# Side chains at work in a minibinder for BCTnown

The target is BCTnown: MKYLSDYTQQPQTDLFDELGAFFAFSNNQFDSAKKKGVEYVSLGMGMIVPKNNAKKLIERLDEIQKEGIKQDIAENGKETIIRRELSNHECFYTNDITDCVENLEEYGYSYDDIYQVYRQW

The starting minibinder is: SLRKFFRELLEKAAKKIESGELEAIERFSEEDYREVARMVRIAEESRDKEDKKIAEDIAIIIALANQ

Co-folded model of the target and the binder:
């Protein structure tokens, strides 16, 4: 079963390489990865990028996410995606679809769309 | 979920870029390390199986950073 990350992981990796971005979680990793003469910013959560590329990175990450969602929908379809999220979050065990609704908001699926699949289960 | 948290993080960063408030980093502060720990905790507590995979990858990176 494919997940959204299966459509986004390679483009994100390629983008990081293109823009000189990397993750670092310590000064040791930061010092090892940084290039001399380059000014870096942190976007949070250890995500480091040259300052001149920060806006481009954010814009391209958003584009990759949206394109990945399009590919996911085209390949798998609405019901499969909703069933995948319900199973992934164990919603049938908890009787709580809140996380599924939050995760599928970008797909354009409403609470009612998700609930219809949930109650058939 | 880590996916929603990551999206919100990028939105906040974009606003800082527009306002000119995004500052260069030279060293990790204690706050930077606490932010990493918070991210790992969010990923470990998530019921999203993709978040758990990300948490495992982050733990490997942190272990390598301590060498």

Every structure and outcome here is a computed prediction, and none comes from an experiment.

## Helices 1 and 2 and the loop between them

The first candidate changes S to Q at position 1 and E to F at position 35. Its predicted affinity stands far below that of the start. The binder's S1 only grazes target N103, while its E35, in helix 2, rests on target G44. The candidate cannot be placed reliably on the target, so contacts offer no explanation. The start remains the parent sequence, the best design so far, on which the next candidate is built.

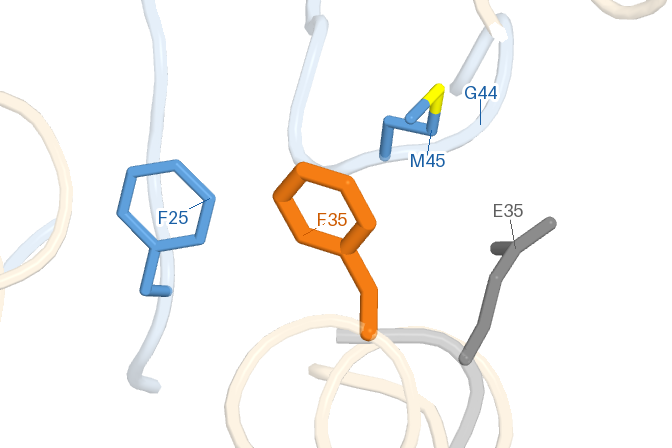
E to F at position 35, with the old side chain gray, the new one orange, and target F25, G44 and M45 blue. The close-ups each come from a single predicted structure, whose polar contacts are dashed; some don't hold up in repeat predictions, and the text doesn't count them.

Changing I to L at position 17 and V to I at position 36 is expected to improve binding. Either residue at binder position 17 lies against target A54 and K55. In helix 2, I36 keeps valine's contact with target F25 and also reaches M45. Its extra carbon may fill that nonpolar space better, though neither substitution is tested alone. Both enter the parent sequence.

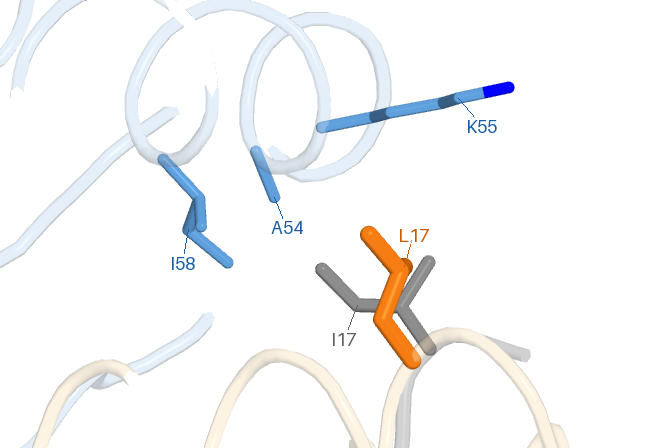
I to L at position 17, beside target A54, K55 and I58.

With L to M at position 22, predicted binding comes out about equal to the parent's. This loop leucine touches target V41, and the longer methionine adds L43. Either hydrophobic side chain seems adequate, and leucine stays.

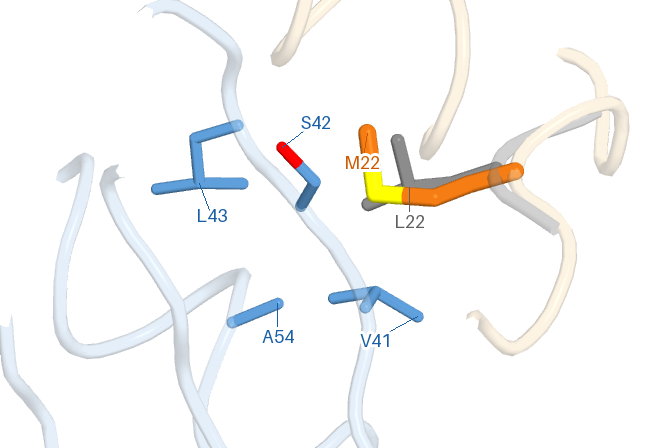
L to M at position 22, near target V41 and L43.

With L to K at position 22 and K to R at position 49, the target is predicted to be engaged less well than by the parent. Binder K22 still meets target V41 and hydrogen-bonds to the S42 backbone. In helix 3, R49 settles against target N88, which lysine only brushed. A charge beside nonpolar V41 may be costly, but either substitution could be responsible.

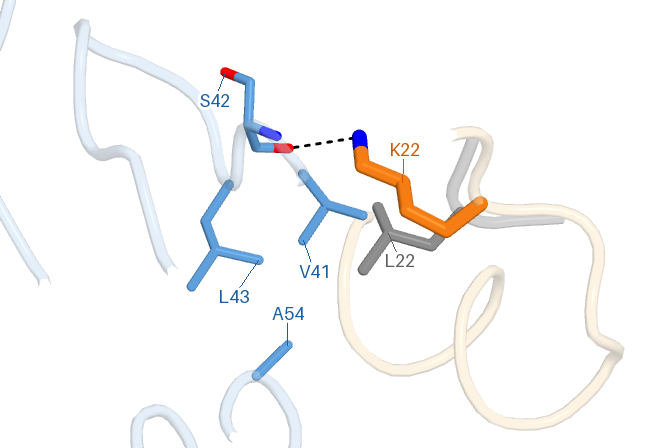
L to K at position 22, near target V41, S42 and L43.

## Helix 1 and the second loop

For predicted binding, changing F to Y at position 5 and R to K at position 47 is about neutral. Either ring in helix 1 lies on target M45. In the loop, K47 touches target E90 and T94 but lacks arginine's salt bridge to E90, suggesting that the bridge is dispensable. Neither substitution is kept.

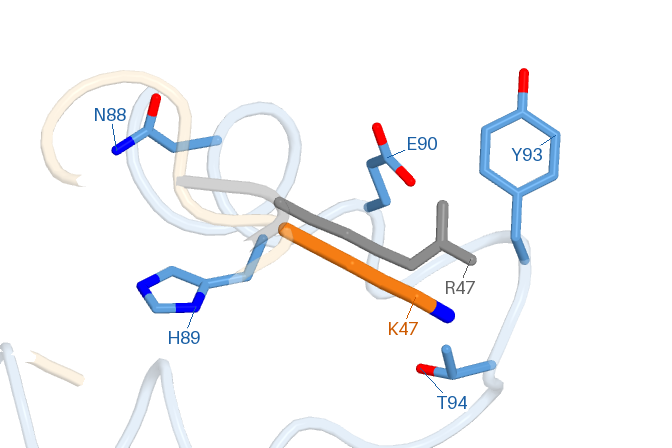
R to K at position 47, beside target E90 and T94.

Predicted affinity is reduced after R to L at position 3 and E to M at position 26. Binder R3 leans on target L4 and forms a salt bridge with E85, whereas the shorter, uncharged leucine finds no lasting partner. Binder position 26 only skims the target with either residue. Losing the charge pair is a plausible cost, though position 26 may matter too.

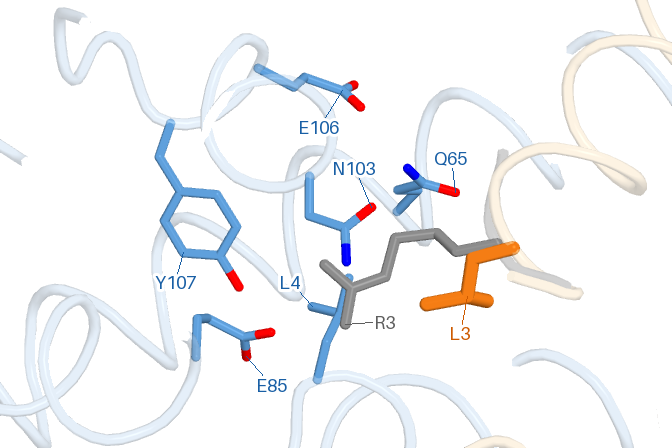
R to L at position 3, near target L4, E85 and N103.

After A to L at position 13, computed affinity stands roughly level with the parent's. Leucine keeps alanine's contact with target L43 and extends to I58. Meanwhile binder F6 trades target F23 and M47 for L61, so gains and losses along helix 1 may cancel. Alanine stays.

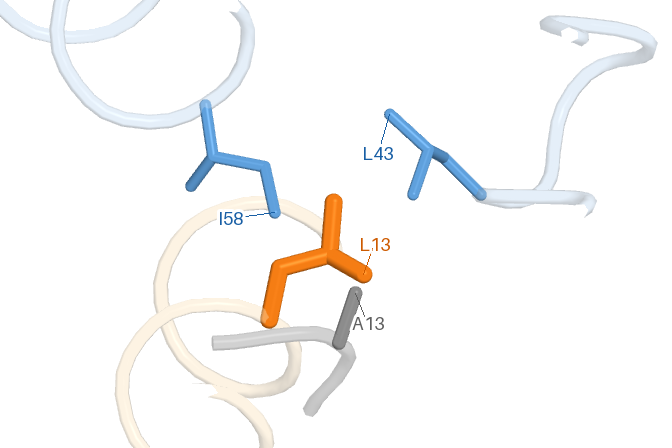
A to L at position 13, beside target L43 and I58.

## The first loop and position 35

Changing I to Q at position 25 and E to D at position 35 is expected to weaken binding. Binder I25 lies on target Y40 and V41, its backbone hydrogen-bonded to that of Y40. Glutamine keeps this bond but puts a polar group among target F30, V41 and I48. Binder D35 still touches target M45 but loses glutamate's contact with G44 and its hydrogen bond to the M45 backbone. Either could account for the decline.

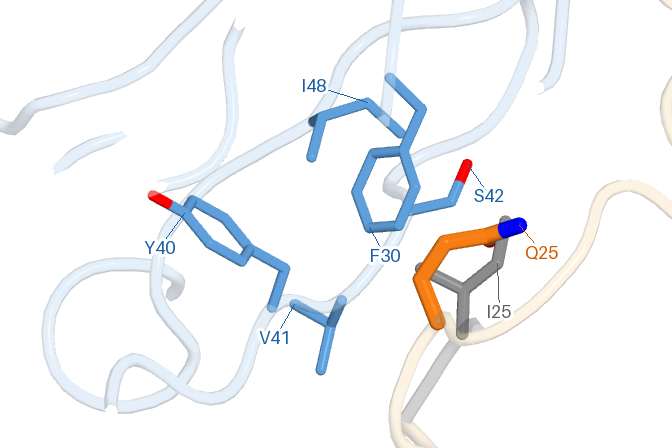
I to Q at position 25, among target F30, Y40, V41 and I48.

With E to D at position 23 and F to W at position 28, modelled binding comes out far weaker than the parent's. Binder position 23 stays at the fringe of target Y40 and V41. Binder F28, however, nestles among target A24, F25, S26, F30 and I48, and tryptophan exchanges the last two for N27 and G46. The larger ring probably fits this hydrophobic site poorly, although it is not tested alone.

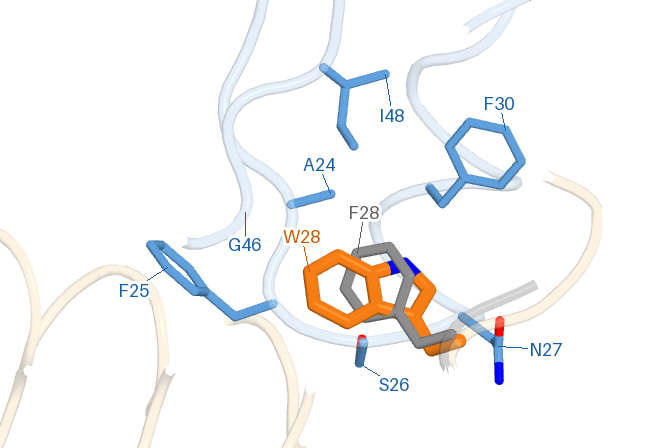
F to W at position 28, among target F25, N27, F30 and I48.

With E to V at position 35, the target is predicted to be engaged about as well as by the parent. Valine stays against target M45 while giving up G44 and the hydrogen bond to the M45 backbone. That bond therefore looks optional, at least when a small nonpolar residue takes over. The parent keeps glutamate.

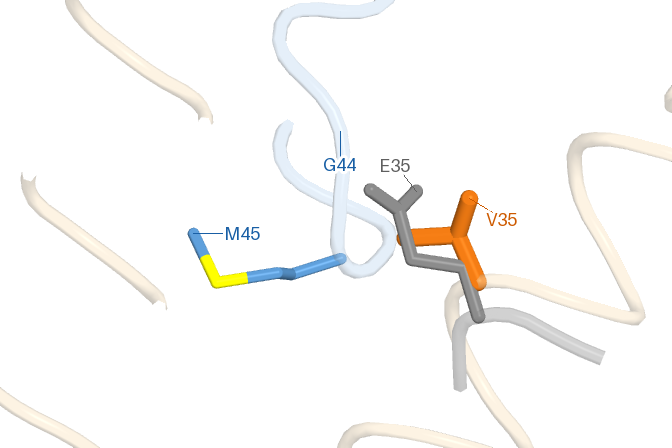
E to V at position 35, beside target G44 and M45.

For computed binding, A to E at position 24 with K to A at position 49 is roughly neutral. Binder E24 touches target E39 as alanine did, now bringing like charges together. Binder A49 rests on target Y3, which lysine scarcely reached. Both positions may be tolerant, or their effects may offset, and neither substitution is kept.

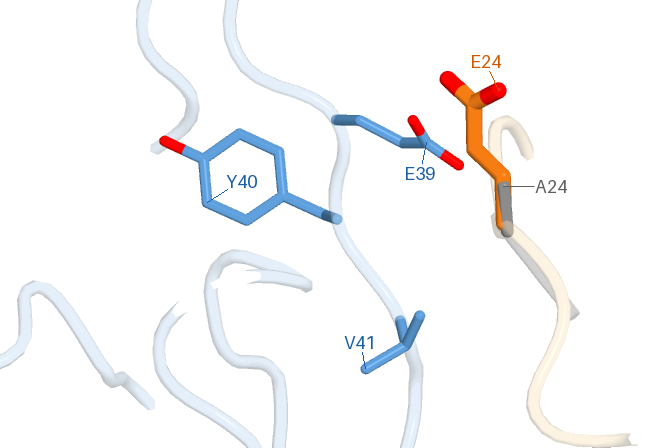
A to E at position 24, near target E39, Y40 and V41.

Predicted affinity drops after I to P at position 25 and E to D at position 35. Proline touches target F30, Y40, V41 and I48, but it has no amide hydrogen, and isoleucine's backbone bond to Y40 disappears. Binder D35 again loses the hydrogen bond to target M45. Since valine does without that bond, suspicion leans toward position 25, though aspartate may carry its own cost.

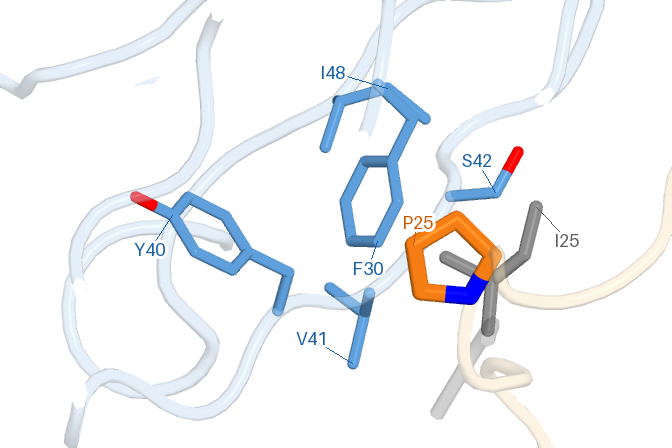
I to P at position 25, among target F30, Y40, V41 and I48.

## Helix 2, with positions 3 and 27

After R to G at position 3 and E to K at position 35, predicted affinity stands far below the parent's. Neither new residue holds a stable contact, so position 3 lets go of target L4 and E85, and position 35 of target G44 and M45. Glycine may also loosen helix 1. The two effects cannot be separated.

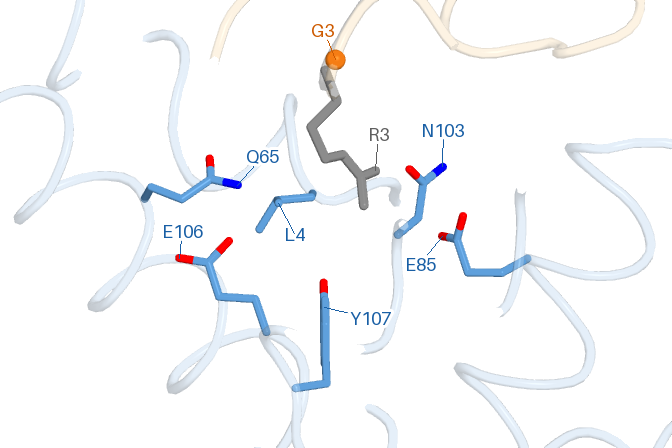
R to G at position 3, near target L4, E85 and N103.

Changing I to R at position 36 is expected to weaken binding. Isoleucine sits against target F25 and M45. Arginine keeps F25 and hydrogen-bonds to its backbone, but leaves M45. The new bond apparently fails to repay the cost of putting a charge on a nonpolar patch.

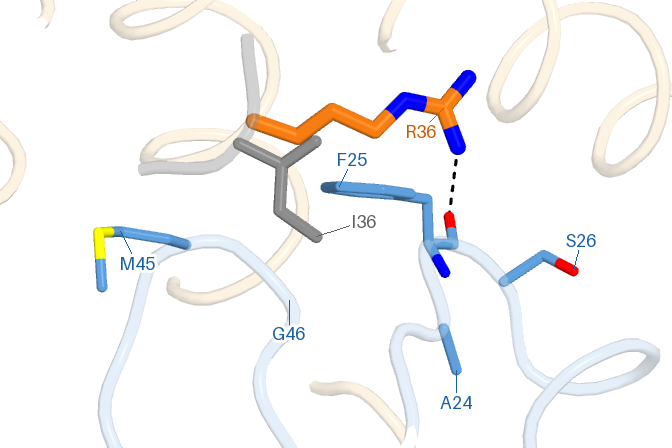
I to R at position 36, beside target F25 and M45.

With R to S at position 27 and I to V at position 36, computed binding comes out weaker than the parent's. Binder R27 lies along target N27, which serine hardly reaches, and binder V36 keeps target F25 but falls short of M45. This fits a preference for isoleucine at position 36, although the serine may share the blame.

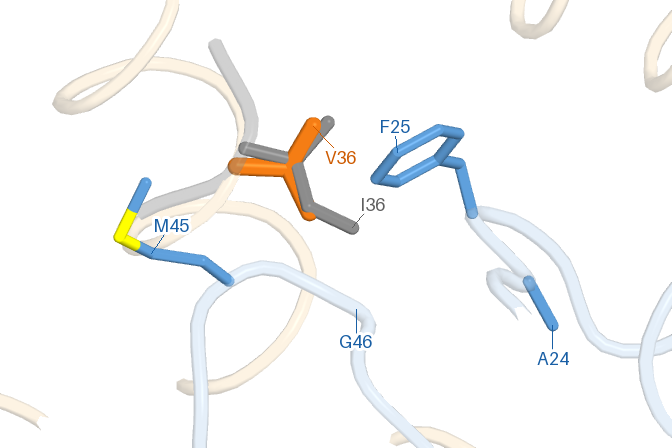
I to V at position 36, beside target F25 and M45.

With V to L at position 40, the target is predicted to be engaged far better than by the parent. Valine has no consistent contact here, while leucine, a carbon longer, reaches from helix 2 to target F25. Other contacts shift too, but the likeliest explanation is fuller burial of that aromatic ring. L40 joins the parent sequence.

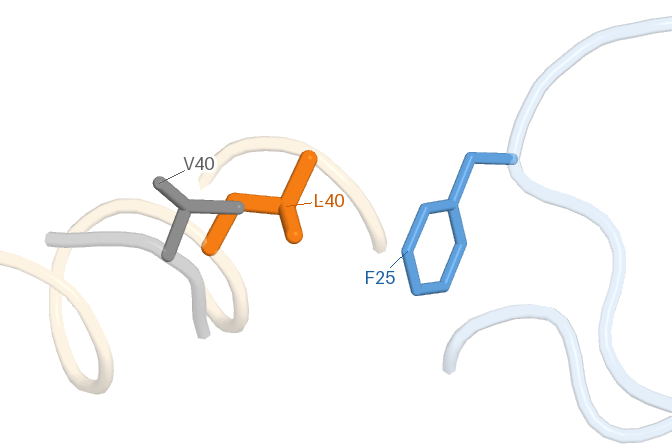
V to L at position 40, beside target F25.

## From the first loop to helix 3

For predicted binding, E to L at position 26 is strongly detrimental. The binder's glutamate only skims target F30, D31 and K34, and leucine only F30, so these contacts do not explain so large a loss. Perhaps this loop position needs a polar side chain facing water.

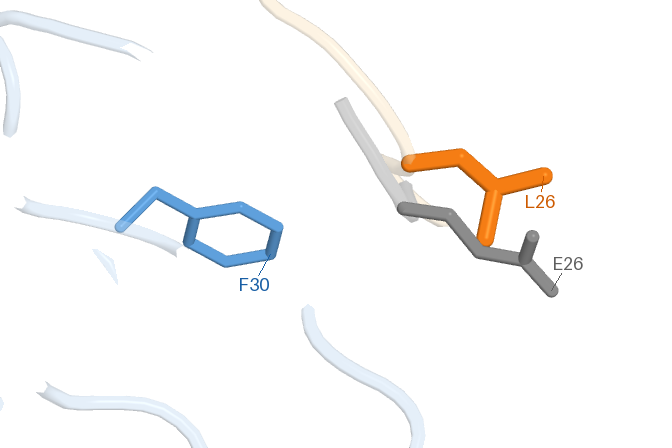
E to L at position 26, near target F30.

Predicted affinity improves after K to V at position 49 and I to L at position 62. Binder V49 does what lysine does in this parent, touching target Y3 and bonding to N88 through its own backbone. Binder L62 keeps isoleucine's contacts with target F23 and F25 and adds A24 and Q29. Leucine's shape may suit this surface better, but the gain belongs to the pair, and both are carried forward.

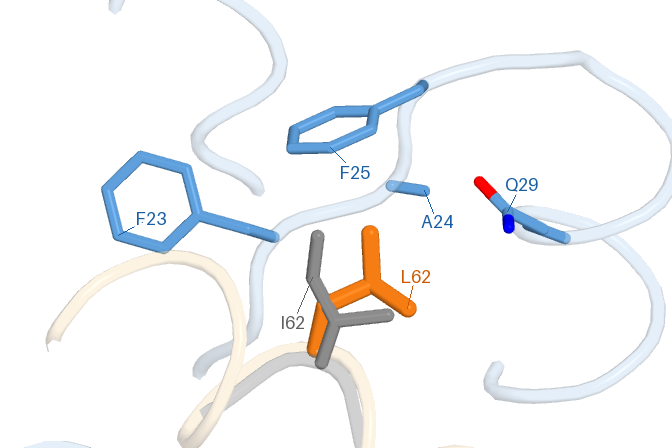
I to L at position 62, among target F23, A24, F25 and Q29.

After L to V at position 10 and I to Y at position 58, modelled affinity stands far below the parent's. Binder L10 spans target M47 and L61, while the shorter valine reaches only L61. Binder I58 touches target F23 and F25, while the bulkier tyrosine keeps only F23. Each gives up hydrophobic packing, so either or both may be responsible.

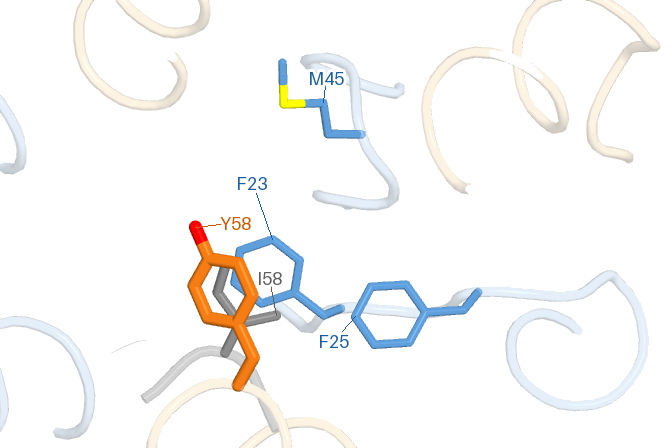
I to Y at position 58, near target F23, F25 and M45.

## What the target wants from a binder

The best design overall is: SLRKFFRELLEKAAKKLESGELEAIERFSEEDYREIARMLRIAEESRDVEDKKIAEDIAIILALANQ

It carries I to L at position 17, V to I at position 36, V to L at position 40, K to V at position 49 and I to L at position 62. It is predicted to bind far better than the start, and its interface is modelled with confidence.

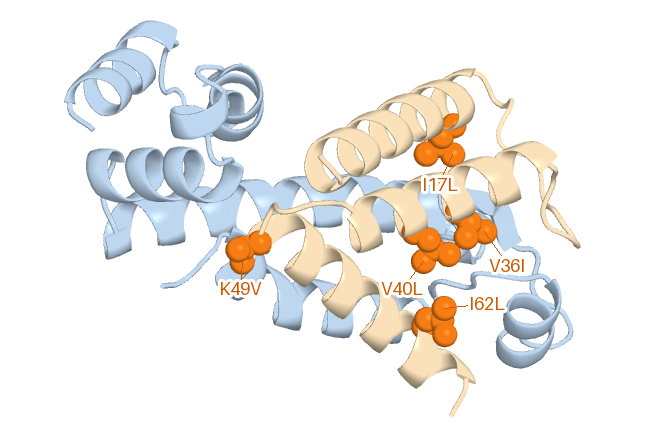
The final complex, with the target pale blue, the binder pale orange, and side chains that differ from the start as orange spheres.

Above all, the predictions favor well-fitted nonpolar side chains around target F25, supplied by binder I36, M39, L40, I58 and L62. Leucine at position 40 has the clearest support, because its large gain comes from a lone substitution. In helix 1, binder F5, F6, L9 and L10 extend the hydrophobic cover over target M45, M47 and L61.

In the first loop, the predictions favor binder F28 against target F30 and I48, binder I25 with its backbone bonded to target Y40, and glutamate at position 26. Arginine also appears preferred at binder position 3, near target L4. The evidence for positions 3, 25 and 28 comes only from paired substitutions.

The predictions argue against arginine at binder position 36 and leucine at 26. Less certainly, they disfavor larger aromatics at 28 and 58, valine at 10, lysine at 22, glutamine or proline at 25, and phenylalanine, lysine or aspartate at 35, where valine is tolerated. Extra contact alone is not enough, since reaching further from positions 13 and 22 leaves predicted binding about the same.